# Reading a nanobody interface with a NifB/NifX family protein

Target, a NifB/NifX family molybdenum-iron cluster-binding protein from Desulfovermiculus: MKLALSTQGKTLDSVLSGFGRCRYFVLYDTDTQETEVMSNESNMTAGRGAGTRTAQDVVKTGAEAIITSQIGPKAISYLKGKDMPVYVSAAQSVEQAVQEYQQGQLQEV

Starting nanobody: EVQLQASGGGLVQAGGSLRLSCAASGRISSSYIYAWFRQAPGKEREFVTAIGATGTLTSYTDSVKGRFTISRDNAKNTVYLEMNSLKPEDTAVYYCATTDSLERFRPSEAESYDYWGQGTQVTVSS

Structure prediction before any mutation:
Amino acid sequence: MKLALSTQGKTLDSVLSGFGRCRYFVLYDTDTQETEVMSNESNMTAGRGAGTRTAQDVVKTGAEAIITSQIGPKAISYLKGKDMPVYVSAAQSVEQAVQEYQQGQLQEV
Amino acid sequence: EVQLQASGGGLVQAGGSLRLSCAASGRISSSYIYAWFRQAPGKEREFVTAIGATGTLTSYTDSVKGRFTISRDNAKNTVYLEMNSLKPEDTAVYYCATTDSLERFRPSEAESYDYWGQGTQVTVSS
């Protein structure tokens, strides 16, 4: 399962941040533990539509689910149209959020 | 400028246990990821296990699952490998490795790790 987690940092102990204006996405594969970091900095400082543009960029990564601290209604609507599950987590690290996902502890929005 | 010192190797009978330590020093942080690799005589270095920055996420090569446990103590900048139910095929030099670079990280590939320890010998007799 390839997960995209919205963050301000590039490390596995990074705290989750909000979806549309996060600085990075940590892309984590739960099967292989391979990790990549995608910059979202161009959307972070953008004007209107940042959440929808961020959602479009995440879909292009091939992520199969998104974990974020919060997400707006336009981004949710777009992602539901793409059959992309979105989970909200209060985790204080990427690693904790991944563990919560794997244990079935997160609620889909 | 990270130095790794692996220790705790030795000679043990099959079925026995050992605990390896890897002490990190230099310009490190809690965000570093650690792994153990091993190299038997005449073989290529192979991945054994890795541990994430908080110790929450771990991965293991199939041949050691259920027998080996990786853990870390960030207060001591030290990573451990608890090896149980040891087999003669576990005989190797064990190396610890670390990185904080996740831009394109593959835990089983030695090229993903920036810093390496000198290794510690584990020998398992029948």
């Amino acid at each position: 399962m390839k997960l995209a987690l919205s963050t301000q940092g590039k490390t596995l102990d990074s705290v989750l941040s909000g979806f549309g204006r996060c600085r990075y996405f940590v892309l984590y594969d739960t099967d292989t533990q391979e990790t990549e970091v995608m910059s979202n900095e161009s959307n972070m400082t953008a004007g209107r539509g940042a959440g929808t543009r961020t959602a479009q960029d995440v879909v292009k990564t091939g992520a199969e689910a998104i974990i974020t601290s919060q997400i707006g209604p336009k981004a949710i609507s777009y992602l539901k149209g793409k059959d992309m599950p979105v989970y909200v987590s209060a985790a204080q690290s990427v690693e904790q959020a991944v563990q919560e996902y794997q244990q079935g502890q997160l609620q889909e929005v | 400028e990270v130095q790794l010192q692996a220790s705790g190797g030795g000679l043990v009978q099959a079925g026995g246990s050992l605990r390896l330590s890897c002490a990190a020093s230099g310009r490190i942080s809690s965000s570093y990821i650690y792994a153990w690799f091993r190299q038997a005589p005449g073989k290529e270095r192979e991945f054994v296990t890795a541990i994430g920055a908080t110790g929450t996420l771990t991965s293991y090569t199939d041949s050691v699952k259920g027998r080996f446990t990786i853990s870390r103590d960030n207060a001591k900048n030290t990573v451990y490998l608890e090896m149980n139910s040891l087999k003669p095929e576990d005989t190797a030099v064990y190396y610890c490795a670390t990185t904080d670079s996740l831009e394109r990280f593959r835990p089983s590939e030695a090229e993903s790790y920036d810093y390496w320890g000198q290794g510690t010998q584990v020998t398992v007799s029948s």

The target site spans a loop (Lys10 to Asp13), strands including Val26, Tyr28 and Gln33 to Val37, and a helix bearing Glu95 to Gln102. All structures and binding effects are computed rather than measured. Numbering is sequential along each chain, and residues belong to the binder unless marked as the target's. Each mutant is built from, and compared with, the best design so far.

## CDR2 and the target helix

Problem: Thr54 hydrogen-bonds to target Glu95, Thr56 meets target Glu95 and Gln99, Pro107 touches target Gln33 and Glu34, and Tyr34 has no steady contact. Would ordering Y34F+T54I+T56G+P107K give a better binder?

Solution: No, a far worse one is predicted, with no reliable binding mode. Losing the Thr54 hydroxyl may contribute, but no edit is isolated.

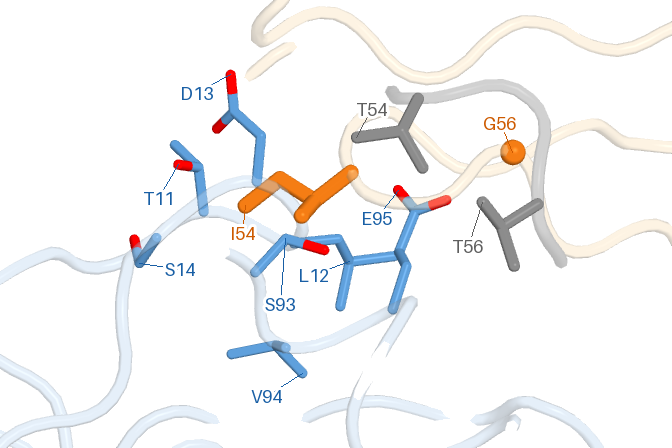
T54I and T56G overlaid on the earlier pose (old side chains gray, new orange), near target Asp13 and Glu95 (blue). These views use one predicted model apiece and draw its polar contacts as dashes; a bond that most other predictions lack is treated as absent in the text.

Problem: Say we engineer T56I alone, replacing the threonine against target Glu95 and Gln99. Gain, loss, or no real change?

Solution: A predicted gain, which is carried forward. Ile56 keeps those contacts and adds target Gln96, probably because its larger nonpolar side chain covers more of these polar residues' carbon stems.

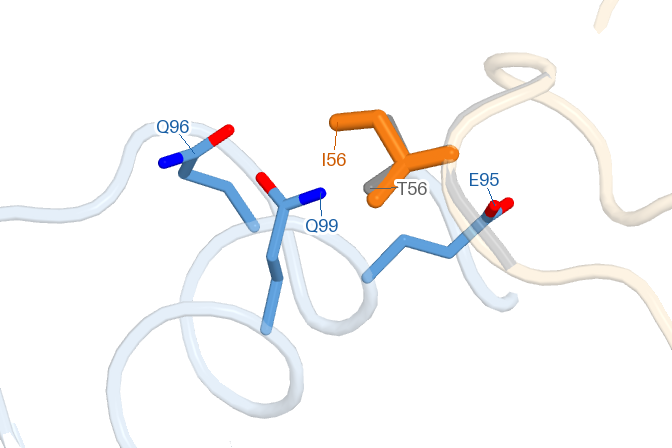
T56I beside target Glu95, Gln96 and Gln99.

Problem: Thr54 and Ile56 meet the target helix, Glu103 pairs with target Lys10, and Pro107 touches target Gln33 and Glu34. Might T54K+I56L+E103Y+P107H bind more poorly?

Solution: Yes, far poorer binding is expected. Leu56 still covers the helix, but the side-chain hydrogen bond at 54, the salt bridge at 103 and the contact from 107 to target Glu34 disappear. Any of these may matter.

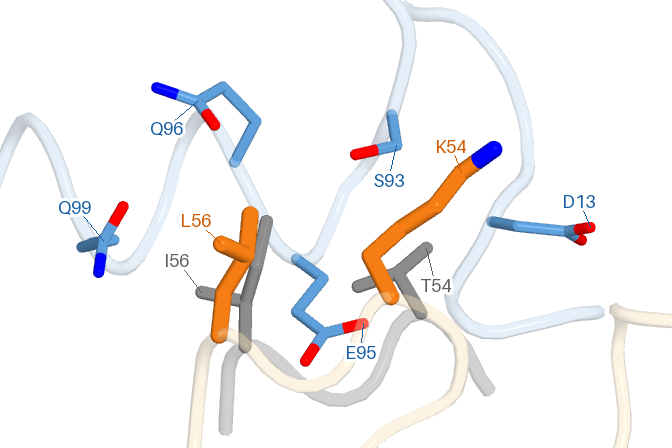
I56L and T54K near target Ser93, Glu95 and Gln99.

Problem: Leu57 nestles against target Tyr28, Glu95 and Val98, and Phe105 against target Thr35, while Ser30 and Gly55 only graze the surface. Does S30N+G55Y+L57Y+F105V impair binding?

Solution: Yes, predicted binding is severely impaired, and no dependable complex emerges. The tyrosines may crowd the helix.

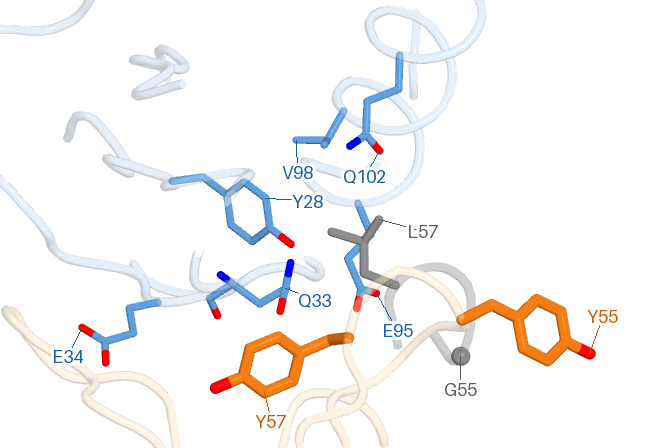
L57Y and G55Y near target Tyr28, Glu95 and Val98.

## The target's strands and loop

Problem: Arg106 forms a salt bridge with target Glu34. Would you expect R106K to help engagement?

Solution: No, modelled engagement seems unaffected, so Arg106 stays. Lys106 touches target Glu34 without the bridge, suggesting that pairing adds little.

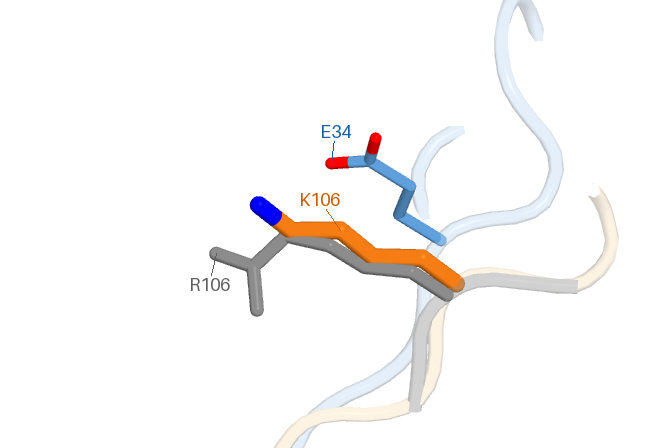
R106K beside target Glu34.

Problem: Ile33 rests on target Leu12. What is the binding outcome of I33V?

Solution: No meaningful shift is predicted, and Ile33 stays. The shorter valine scarcely reaches target Leu12, so this contact appears minor.

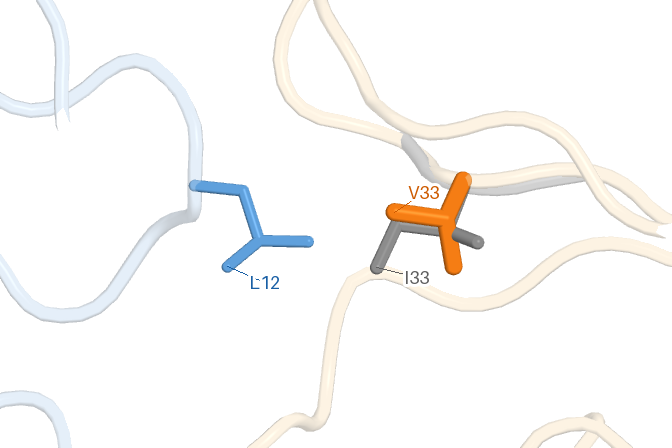
I33V beside target Leu12.

Problem: Leu102 sits against target Thr11, Leu12 and Thr35. Ser30 grazes target Asp13, Ile33 meets target Leu12, and Ser59 meets target Gln33. Would ordering S30D+I33L+S59L+L102F give a better binder?

Solution: No, a much worse one is expected. Leu33 and Leu59 keep their partners, but Phe102 retains only target Thr11. Its rigid ring may fit poorly.

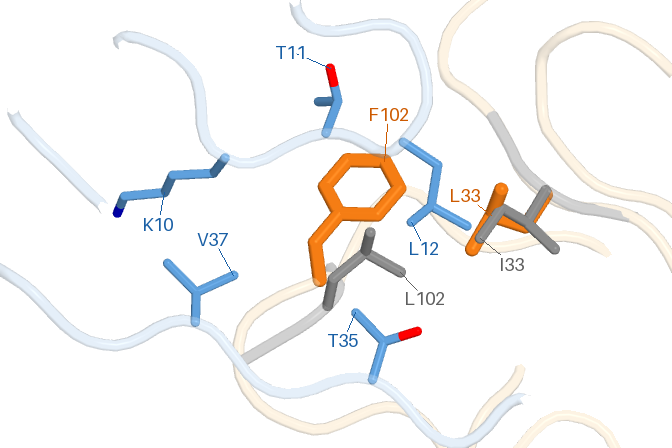
L102F and I33L near target Thr11, Leu12 and Thr35.

Problem: Ala53 touches target Asp13, Ile56 covers the helix, and Leu102 and Glu103 engage the target loop. Say we engineer A53V+I56V+L102K+E103W: gain, loss, or no real change?

Solution: A large predicted loss, without a convincing binding mode. Placing lysine's charge against nonpolar target Leu12 is one possible cost.

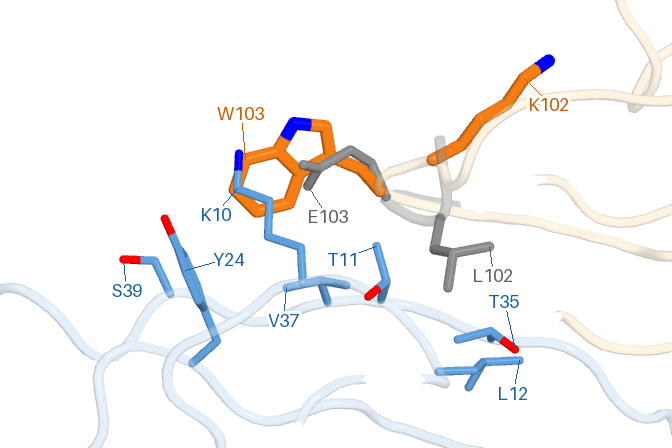
E103W and L102K near target Lys10, Leu12 and Val37.

Problem: Ser31 and Thr54 hydrogen-bond to target Asp13 and Glu95 respectively, while Leu102 and Phe105 touch target Thr35. Might S31A+T54K+L102V+F105E bind more poorly?

Solution: Yes, far poorer binding is expected, and the binder's placement is uncertain. Removing hydroxyls that suit the target's carboxylates, along with nonpolar bulk, plausibly weakens several regions together.

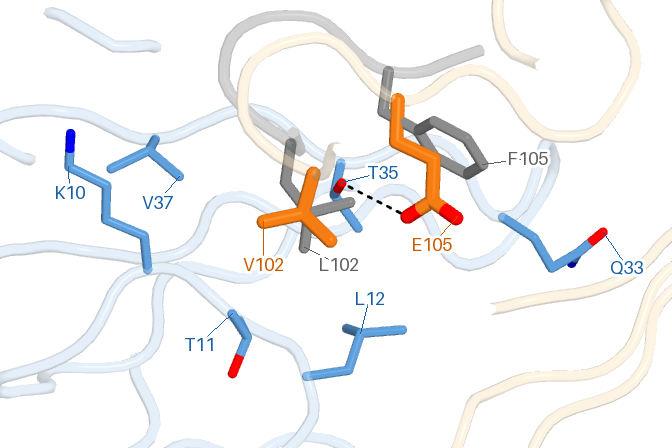
L102V and F105E near target Leu12 and Thr35.

Problem: Ser31 bonds to target Asp13, Ile56 covers the helix, Ser59 meets target Gln33, and Leu102 touches target Leu12. Does S31R+I56L+S59D+L102I impair binding?

Solution: Yes, computed binding falls sharply. Ile102 reaches additional target residues, including Val26 and Val37, but positions 31 and 53 lose hold of target Asp13, and Phe105 no longer rests on target Thr35. These losses may outweigh the additions.

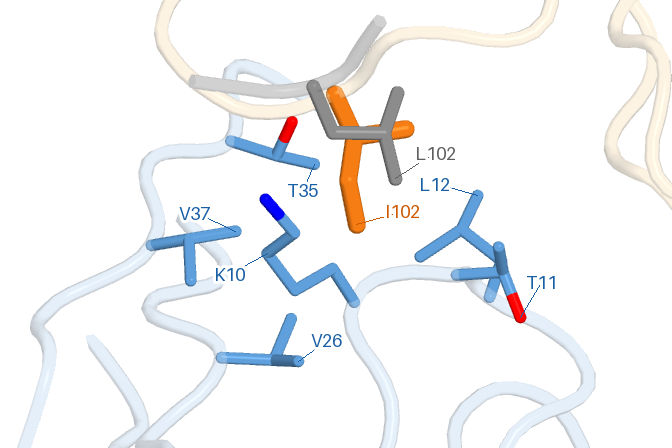
L102I among target Leu12, Val26 and Val37.

## CDR3 and its CDR2 neighbours

Problem: Glu111 has no steady target contact. Would you expect E111S to help engagement?

Solution: No, predicted engagement is about the same, so Glu111 stays. Serine likewise finds no partner, which probably explains the result.

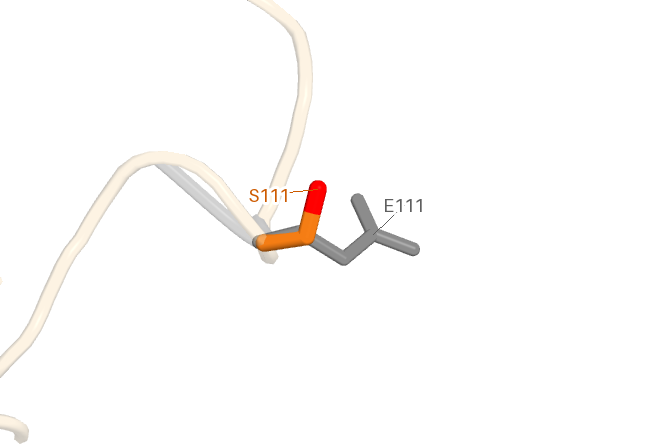
E111S, with no target residue close enough to draw.

Problem: Thr54, Ile56 and Leu57 all contact target Glu95, and Glu103 pairs with target Lys10. What is the binding outcome of T54I+I56G+L57R+E103G?

Solution: A large predicted reduction, with no trustworthy complex. The helix probably loses both hydrogen bonding and nonpolar cover.

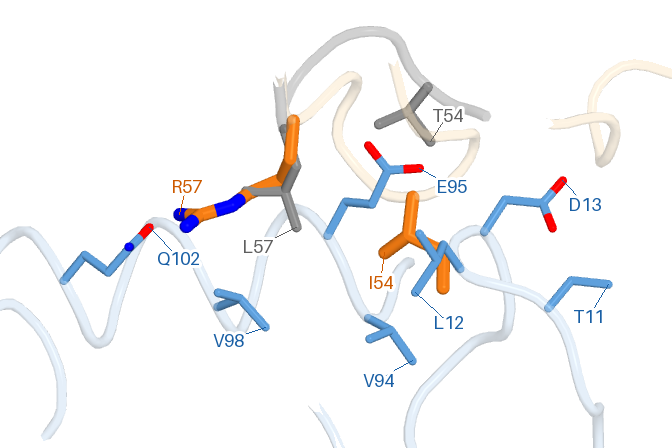
T54I and L57R overlaid on the earlier pose, near target Asp13, Glu95 and Val98.

Problem: Glu103 and Arg106 form salt bridges with target Lys10 and Glu34 respectively. Arg104 brushes target Thr35 and Glu36, and Ser29 has no steady contact. Would ordering S29T+E103Y+R104G+R106K give a better binder?

Solution: Yes, a better binder is predicted, and all four edits are carried forward. Tyr103 lies against target Lys10 and Val37, and the Gly104 backbone hydrogen-bonds to target Glu36. Leu102 gains contacts with target Lys10 and Val26 and a backbone hydrogen bond to target Thr35. Glycine's flexibility may let CDR3 settle closer, though no single edit can be credited.

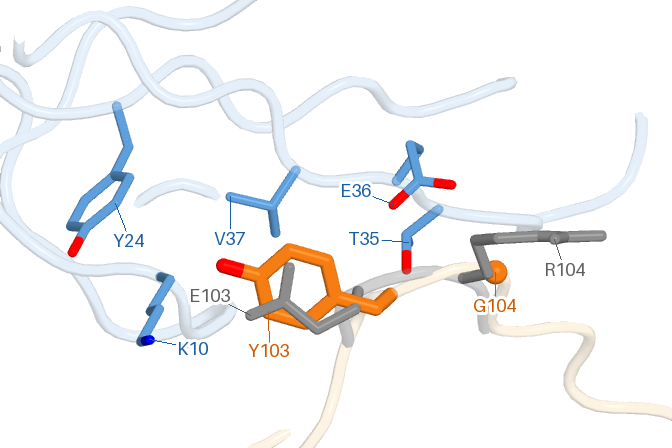
E103Y and R104G near target Lys10, Glu36 and Val37.

Problem: Ala53 touches target Asp13, Ser59 meets target Gln33, and Leu102 and Gly104 bond to target Glu36. Say we engineer A53K+S59Q+L102F+G104R: gain, loss, or no real change?

Solution: A large predicted loss, leaving the binding mode unresolved. Every edit adds bulk, which may prevent close approach.

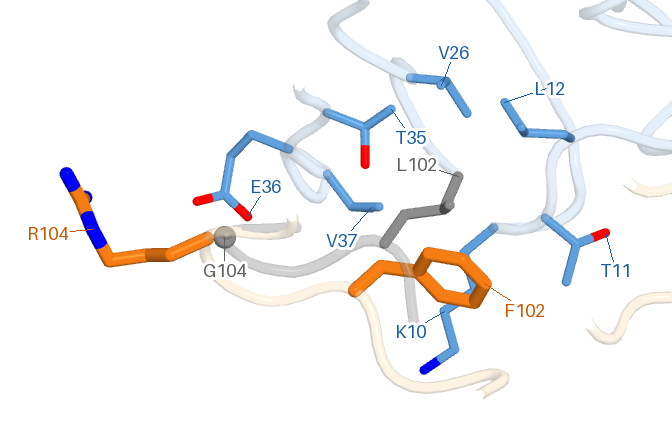
L102F and G104R overlaid on the earlier pose, near target Leu12, Thr35 and Glu36.

Problem: Pro107 rests against target Gln33 and Glu34. Might P107I bind more poorly?

Solution: Yes, poorer binding is expected. Ile107 keeps only target Gln33, and new hydrogen bonds from Thr58 and Ser59 to that residue apparently cannot compensate. Proline's ring may also brace CDR3.

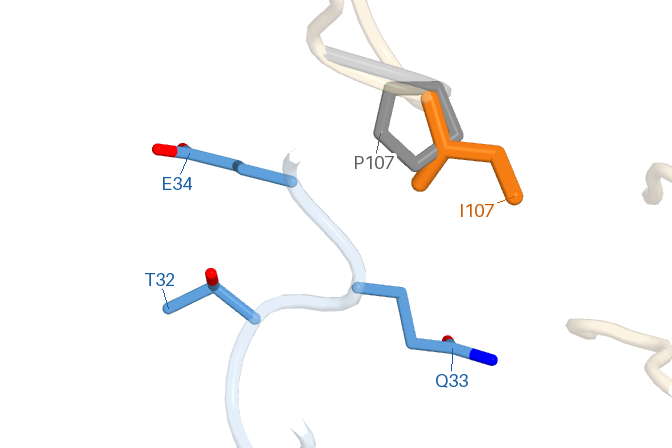
P107I beside target Thr32, Gln33 and Glu34.

Problem: Ala53 and Ile56 contact target Glu95, Gly55 skims it, and Phe105 lies on target Thr35. Does A53L+G55K+I56N+F105S impair binding?

Solution: Yes, predicted binding is greatly impaired, with no reliable placement. Crowding at 53 and 55, or lost nonpolar surface at 56 and 105, could be responsible.

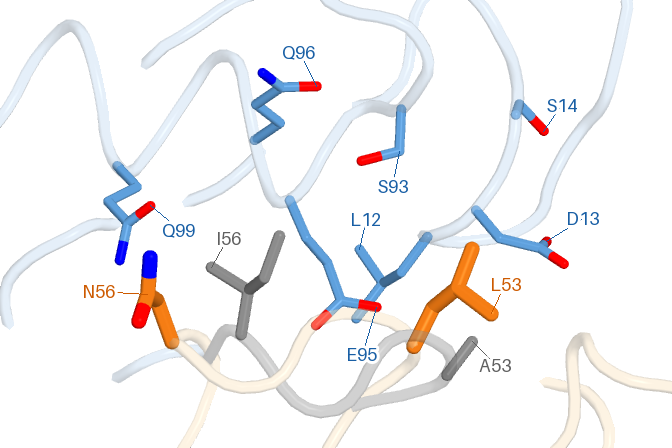
A53L and I56N near target Asp13, Glu95 and Gln99.

Problem: Tyr103 lies against target Lys10 and Val37. Would you expect Y103E to help engagement?

Solution: No, modelled engagement seems unaffected, so Tyr103 stays. Glu103 restores the salt bridge with target Lys10 and still touches target Val37. Charge pairing and aromatic contact seem interchangeable here, suggesting that tyrosine does not explain the earlier gain.

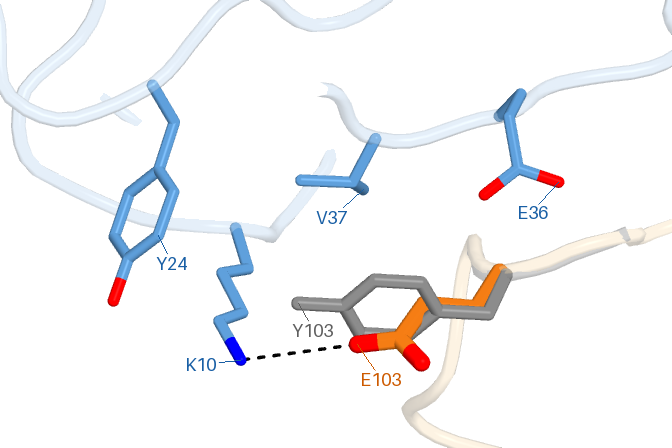
Y103E beside target Lys10 and Val37.

## The whole interface

The best design overall carries S29T+T56I+E103Y+R104G+R106K and is predicted to bind far better than the start: EVQLQASGGGLVQAGGSLRLSCAASGRITSSYIYAWFRQAPGKEREFVTAIGATGILTSYTDSVKGRFTISRDNAKNTVYLEMNSLKPEDTAVYYCATTDSLYGFKPSEAESYDYWGQGTQVTVSS

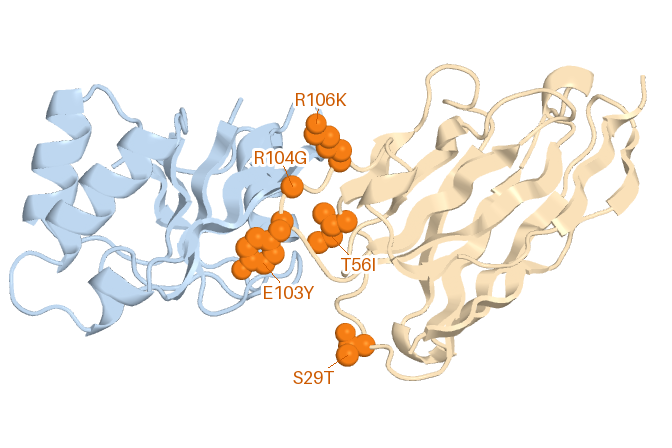
The final complex, with the target pale blue, the binder pale orange and changed side chains as orange spheres.

At the target helix and nearby Asp13, the predictions favor a binder with Ile56, the only individually demonstrated gain, alongside nonpolar Leu57, small Ala53 and the hydroxyls of Ser31 and Thr54. Along the target strand, they favor backbone hydrogen bonds from Leu102, Gly104 and Phe105, with nonpolar side chains at 102 and 105 and proline over isoleucine at 107. Position 103 accepts tyrosine or glutamate, and 106 arginine or lysine.

The predictions disfavor mutants that enlarge positions 53 or 55, remove those hydroxyls, or replace Leu57, Leu102 or Phe105, although these warnings all come from combined edits.